Changing an antibody Fv against proteasome assembly chaperone 3

Target, proteasome assembly chaperone 3 from Unionidae: MAAPKDLCDLSPSSFPVKNNRIAVEVNSHKTELVCCKFEDRIFCIVTQYQKLGMLVDVTRENVLEETDTATPSYSTRVLLGKDEPMTHVLAKTLVSKLDVHKPIILAMALKDTAPSSVKKLAEYLTQLVST

Starting Fv: VH: EVQLQESGPSLVKPSQTLSLTCSVTGDSITSDHFSWIRKFPGNKLEYMGYITLRGRIYYHPSLKSRISITRDTSKNQYYLQLNSVTTEDTATYYCASDDGEVWGAGTTVTVSS VL: DIVLTQSPATLSVTPGDSVSLSCRASQSVEYDLHWYQQKSHESPRLLIKYVFYSMSGIPSRFSGSGSGTDFTLSINSVETEDFGMYFCQQSYRRPLTFGGGTKLEIK

Predicted complex (target, then binder):
Amino acid sequence: MAAPKDLCDLSPSSFPVKNNRIAVEVNSHKTELVCCKFEDRIFCIVTQYQKLGMLVDVTRENVLEETDTATPSYSTRVLLGKDEPMTHVLAKTLVSKLDVHKPIILAMALKDTAPSSVKKLAEYLTQLVST
Amino acid sequence: EVQLQESGPSLVKPSQTLSLTCSVTGDSITSDHFSWIRKFPGNKLEYMGYITLRGRIYYHPSLKSRISITRDTSKNQYYLQLNSVTTEDTATYYCASDDGEVWGAGTTVTVSS
Amino acid sequence: DIVLTQSPATLSVTPGDSVSLSCRASQSVEYDLHWYQQKSHESPRLLIKYVFYSMSGIPSRFSGSGSGTDFTLSINSVETEDFGMYFCQQSYRRPLTFGGGTKLEIK
């Protein structure tokens, strides 16, 4: 049985020299957001520690199959870090407005998990992904 | 801050088309997804459908043959059209955004001869 | 469609009581279960997202628990302003659905 290679299955294209990056301050916490778009997935970083933190695989439901009632809107799987309910909730909240078809690898390291703060970070992330 | 306001008729005759407008202020309608939700007499809520920030549209299957959700980005509005209404469509209609964090005040529509 | 069954339909309490409102899903919705409050003549208000993630400004007496198919909204020491309707809603699978509601009333 082959182990999944999804963590290493970032686009084989050239080094991601072109990434969208923004630094913001939300509720007095300096936060860096990075978006790298690959052919087969999007890699997002949201960090308040200047490191990657937890790594979460976020896949979305198959929008082409209206009758596929078994597919959730987003599925989350923790690839690196502690697998707690809050990890999944934060990941879903951050990507909640991303309306993209590609799977997302989300690296997150948050000090401030207040809902208003995370919502604001989700808005910034959505803007970054949309450019 | 995002604000939503429903507008449209309060009375519609059976077999006609119900048309409602949701006017959005404080953000662009392409920055979020927007929903139509209705509340029937007896406090039953129904999620009628939504339109995503990229324009993808999802309808409740029971309404799919007669519902239309559209938007006009130049007017910052989105719309509900419900064809062939019956008295069963009497309800308070809400528009909502931001995954249900922001709601309009609601507009009551009565379907009656 | 995923059916959400709320119980009880009506819950009569005295201010100061602690209460629990139940929501049961017809199939697993994982943590994609949200709670709304609706007072008379008001629009619904989102209290809690994702079972336990309380929205800003929601009093700490509100809390949520559960996963999968069985969910609870707890209100410690009910206040007079808490009376009204409470709805659960799932976002796990289309169509998005609401529960039938629990009316929280005085006495």

Binder residues are marked HC (heavy chain) or LC (light chain) and numbered sequentially along each chain, not by an antibody scheme. All structures and binding changes here are computed, not measured.

At the start, LC CDR2 rests on target helix residues Pro85, Met86, Val89 and Pro115, while LC CDR3 follows the target loop from Ala70 to Ser73. Acidic binder residues pair with target Lys92, Lys97 and Lys119, and HC CDR2 meets target Asp99. Each mutant is built on and compared with the reference, the best design so far.

Mutant 1. For HC Glu101Asp, predicted binding to the target is steady. The shorter acid in CDR3 still forms the salt bridge with target Lys119, so either length seems to serve. The starting Fv remains the reference.

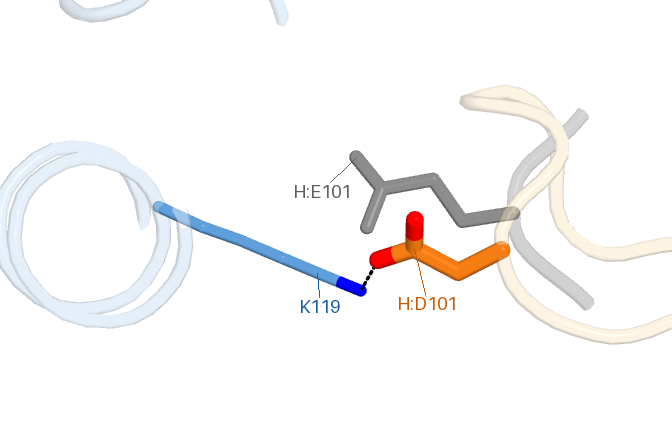
HC Glu101Asp beside target Lys119, with the old side chain gray, the new one orange and target residues blue. In every panel, a dashed line is a polar contact in that particular model; the discussion ignores those that don't recur across predictions.

Mutant 2. For the LC Arg93Val variant, modelled binding persists about unchanged. Arginine in CDR3 lies against target Ala70, whereas valine lies against Thr71. One nonpolar contact apparently substitutes for another, and the change is not kept.

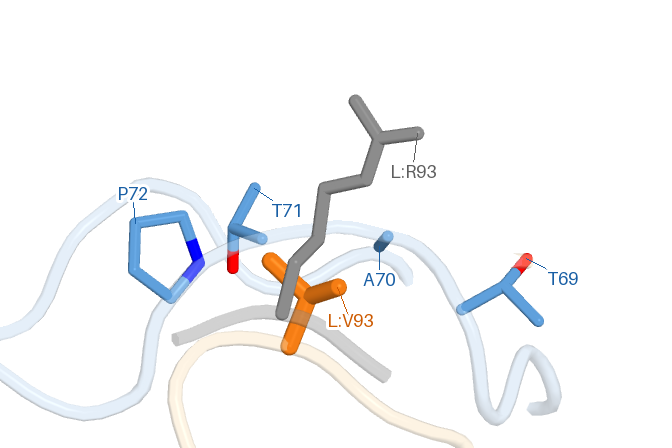
LC Arg93Val with target Thr69 to Pro72.

Mutant 3. Here HC Ser31Glu/LC Asp32Trp lowers predicted binding sharply. In the two CDR1 loops, the serine only grazes target Lys97 and the aspartate forms a salt bridge with target Lys92. The mutant cannot be placed reliably, so its contacts are unknown. Replacing a paired charge with a bulky ring is a plausible cause, but neither change is tested alone. Both are dropped.

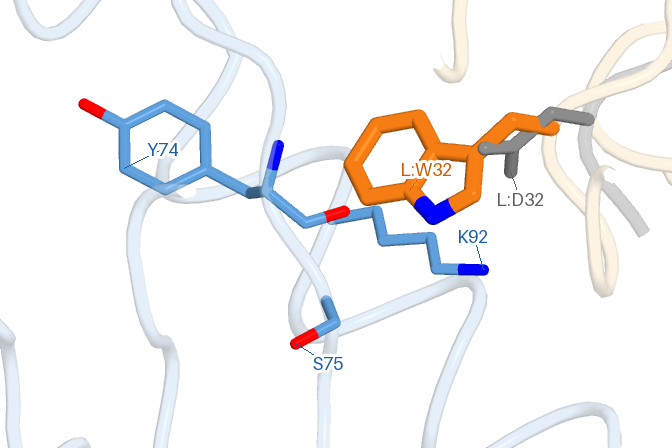
LC Asp32Trp near target Tyr74, Ser75 and Lys92.

Mutant 4. For HC Arg56Met, predicted binding is lower. This CDR2 arginine forms a salt bridge with target Asp99 and both hydrogen-bonds to and leans on His101. Methionine touches only target Leu64, and LC Glu30 also loses its bridge to target Lys92. The polar contacts seem worth more than relief from repulsion by nearby target Arg60, so arginine stays.

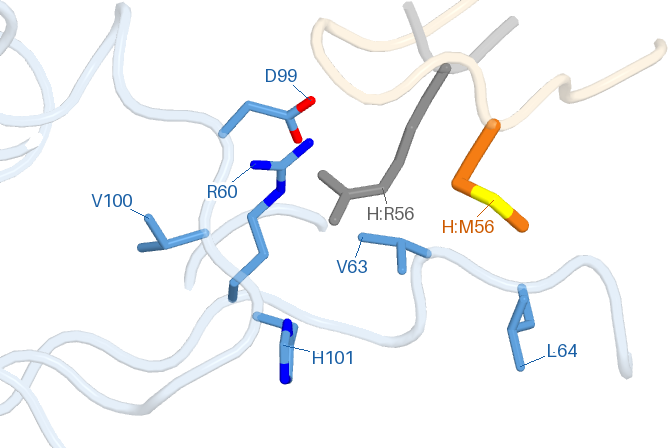
HC Arg56Met among target Arg60, Leu64, Asp99 and His101.

Mutant 5. For the HC Arg54Tyr/HC Asp98Gln variant, binding is expected to hold about level. Tyrosine in CDR2 keeps the packing on target Asp99 but trades a hydrogen bond to that residue's backbone for one to Ser130. Glutamine in CDR3 gives up salt bridges with target Lys97 and Lys119. Either those bridges matter little or the tyrosine compensates. Neither change is kept.

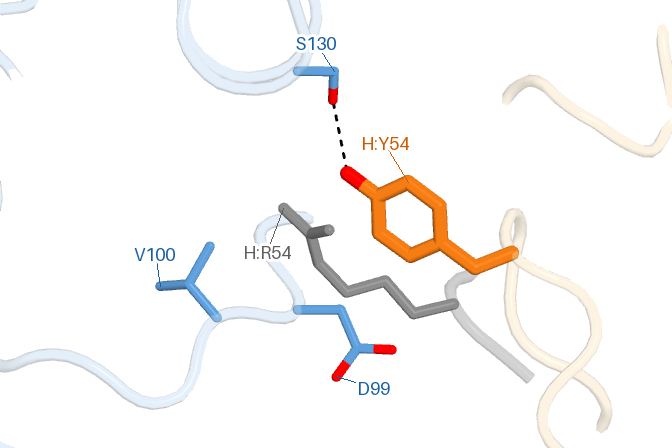
HC Arg54Tyr with target Asp99, Val100 and Ser130.

Mutant 6. Here LC Tyr92Arg raises predicted binding. The CDR3 tyrosine packs against target Pro72 and shares a backbone hydrogen bond with Ser73. Arginine instead forms a salt bridge with target Glu61 and hydrogen-bonds to Ser75 and, through backbone, Thr71. A long hydrogen-bond donor appears to suit this polar patch, even with target Lys92 close by and the salt bridges of HC Asp98 and LC Glu30 lost. This mutant becomes the reference.

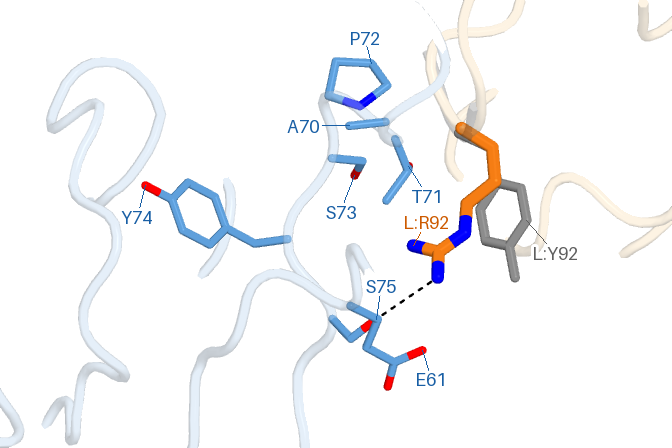
LC Tyr92Arg with target Glu61 and Ala70 to Ser75.

Mutant 7. For HC Glu101Arg, computed binding stays much the same. Arginine still lies against target Lys119 but cannot form the salt bridge. HC Asp98 regains its bridges to target Lys97 and Lys119, which may cushion the charge reversal. The reference stands.

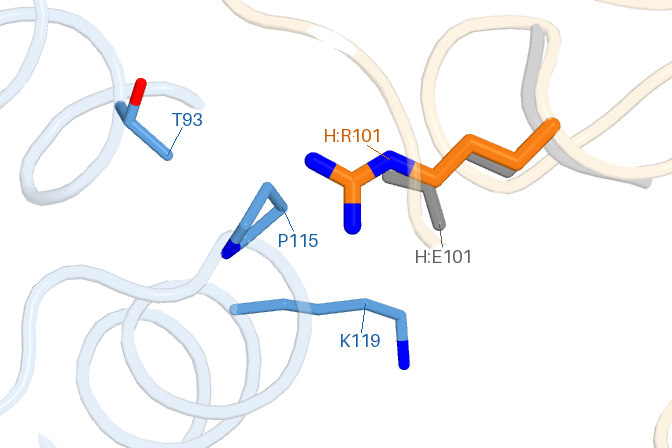
HC Glu101Arg near target Thr93, Pro115 and Lys119.

Mutant 8. For the HC Tyr50Phe variant, the prediction is little change in binding. The CDR2 tyrosine only brushes target Pro72, and phenylalanine makes no lasting contact. The hydroxyl seems dispensable, as does a lost salt bridge between framework HC Lys64 and target Asp68. The change is set aside.

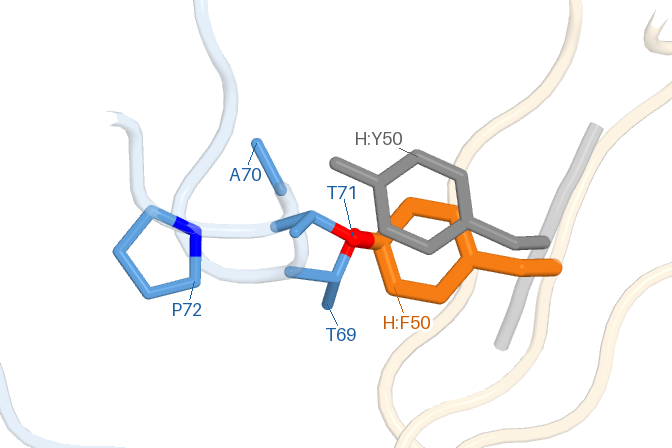
HC Tyr50Phe beside target Thr69 to Pro72.

Mutant 9. Here HC Tyr59Asp keeps predicted binding steady. This CDR2 tyrosine hardly reaches target Asp68, and aspartate finds no stable partner, which suggests a peripheral position. LC Arg92 loses its hydrogen bond to target Ser75 without evident cost. Tyrosine stays.

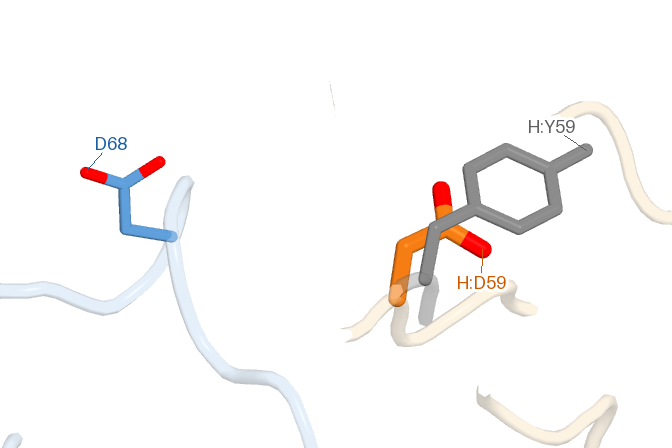
HC Tyr59Asp near target Asp68.

Mutant 10. For LC Phe52Ile/LC Arg94Phe, predicted binding is higher. Isoleucine in CDR2 covers the same target Pro85, Met86 and Val89 as phenylalanine. In CDR3, Phe94 keeps the packing on target Ala70 and Pro72, giving up a hydrogen bond to the Ala70 backbone but removing a positive charge near Arg60. LC Ser91 gains a backbone hydrogen bond to target Ser73, while LC Arg92 loses its bridge to target Glu61. Less repulsion may explain the gain, though neither change is isolated. Both enter the reference.

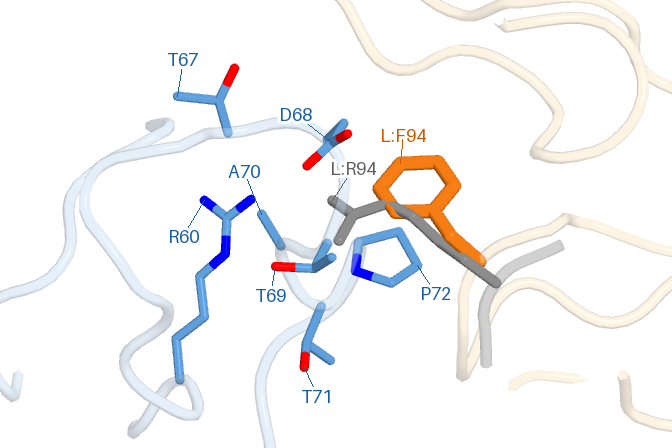
LC Arg94Phe with target Arg60 and Thr67 to Pro72.

Mutant 11. For the LC Tyr53Trp variant, modelled binding deteriorates. The CDR2 tyrosine sits among target Met86, Val89, Thr93 and Pro115 and hydrogen-bonds to the Thr113 backbone. Tryptophan reaches target Leu90 and Val118 but loses Met86 and that bond. The larger ring may fit less well between the helices, and it is not kept.

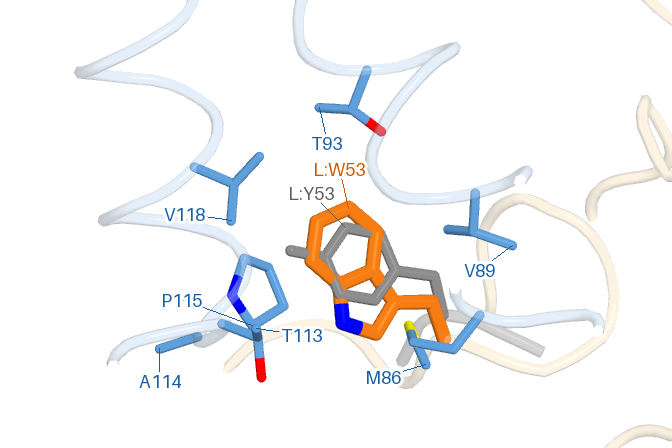
LC Tyr53Trp among target Met86, Val89, Thr93, Thr113, Pro115 and Val118.

Mutant 12. Here LC Asp32Glu/LC Tyr53Trp lowers predicted binding greatly. Glutamate keeps the salt bridge with target Lys92 but loses aspartate's hydrogen bond to Ser73. Tryptophan retains the target Thr113 bond this time, so losing that bond cannot be the whole explanation. LC Ile52 slips off target Pro85 and Val89, and LC Ser91 releases target Ser73, suggesting that the longer side chains unseat their neighbors. The reference stands.

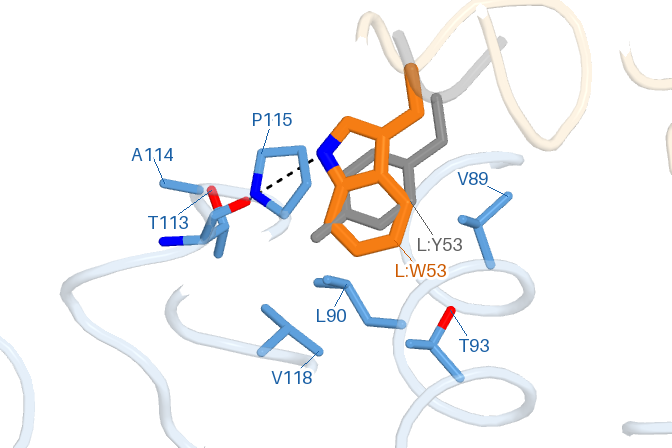
LC Tyr53Trp with target Val89, Leu90, Thr93, Thr113, Pro115 and Val118.

Mutant 13. For HC Thr52Asn, predicted binding is about level. Asparagine in CDR2 preserves threonine's hydrogen bond to target Asp99, though not its packing. Either small donor seems adequate in this setting, and threonine stays.

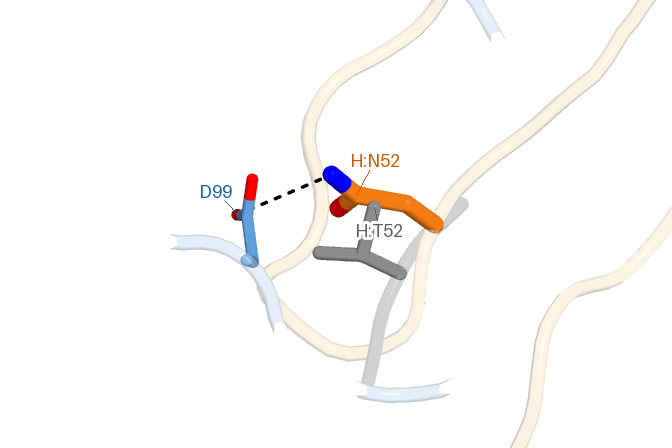
HC Thr52Asn beside target Asp99.

Mutant 14. For the HC Tyr58Val variant, computed binding scarcely moves. The CDR2 tyrosine rests on target Ala70, whereas the shorter valine makes no persistent contact. That packing apparently adds little, and the reference is unchanged.

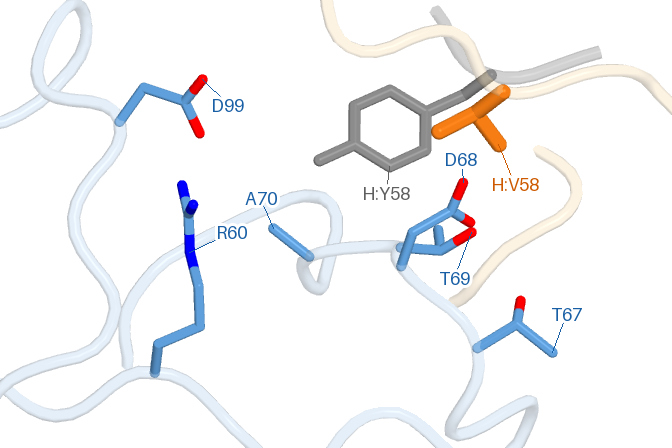
HC Tyr58Val near target Arg60, Thr67 to Ala70 and Asp99.

Mutant 15. Here HC Thr52Asn/LC Tyr53Trp lowers predicted binding steeply, more than the tryptophan alone. Asparagine now only skims target Asp99. Tryptophan again adds target Leu90 and Val118 but loses the Thr113 bond. LC Ile52 leaves target Val89, and LC Asp32 and LC Ser91 both release target Ser73. A shift across the interface could explain why a change tolerated alone fares poorly in this pair. Neither is kept.

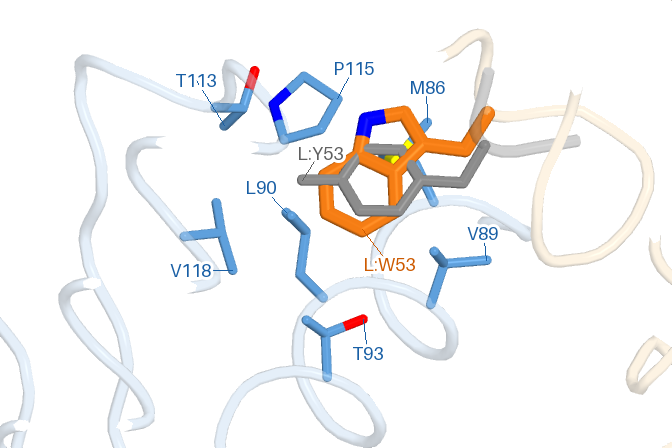
LC Tyr53Trp among target Met86, Val89, Leu90, Thr113, Pro115 and Val118.

The best design is mutant 10, carrying LC Phe52Ile/LC Tyr92Arg/LC Arg94Phe. Its modelled interface is confident, and its predicted binding is far better than at the start.

Final Fv: VH: EVQLQESGPSLVKPSQTLSLTCSVTGDSITSDHFSWIRKFPGNKLEYMGYITLRGRIYYHPSLKSRISITRDTSKNQYYLQLNSVTTEDTATYYCASDDGEVWGAGTTVTVSS VL: DIVLTQSPATLSVTPGDSVSLSCRASQSVEYDLHWYQQKSHESPRLLIKYVIYSMSGIPSRFSGSGSGTDFTLSINSVETEDFGMYFCQQSRRFPLTFGGGTKLEIK

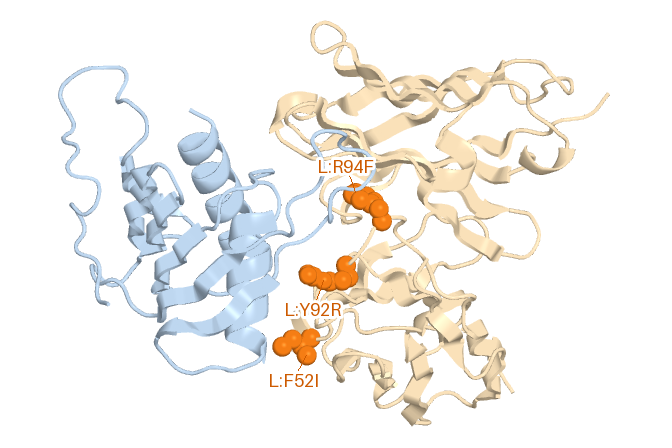
The final complex, with the target pale blue, the binder pale orange and side chains that differ from the start as orange spheres.

Against this target, the predictions favor a snug light chain fit on the helices, with tyrosine at LC 53 and a hydrophobic residue such as isoleucine at LC 52. Along target Ala70 to Ser75, they favor arginine at LC 92 and, as tested together with LC Ile52, uncharged phenylalanine at LC 94. They also favor keeping the short acid LC Asp32 between target Ser73 and Lys92, and HC Arg56 opposite target Asp99. HC 50, 58, 59 and 101 and LC 93 tolerate the changes tried without predicted gain. The changes to avoid are tryptophan at LC 53, despite its extra contacts, methionine at HC 56 and, less certainly because they appear only in pairs, larger side chains at LC 32.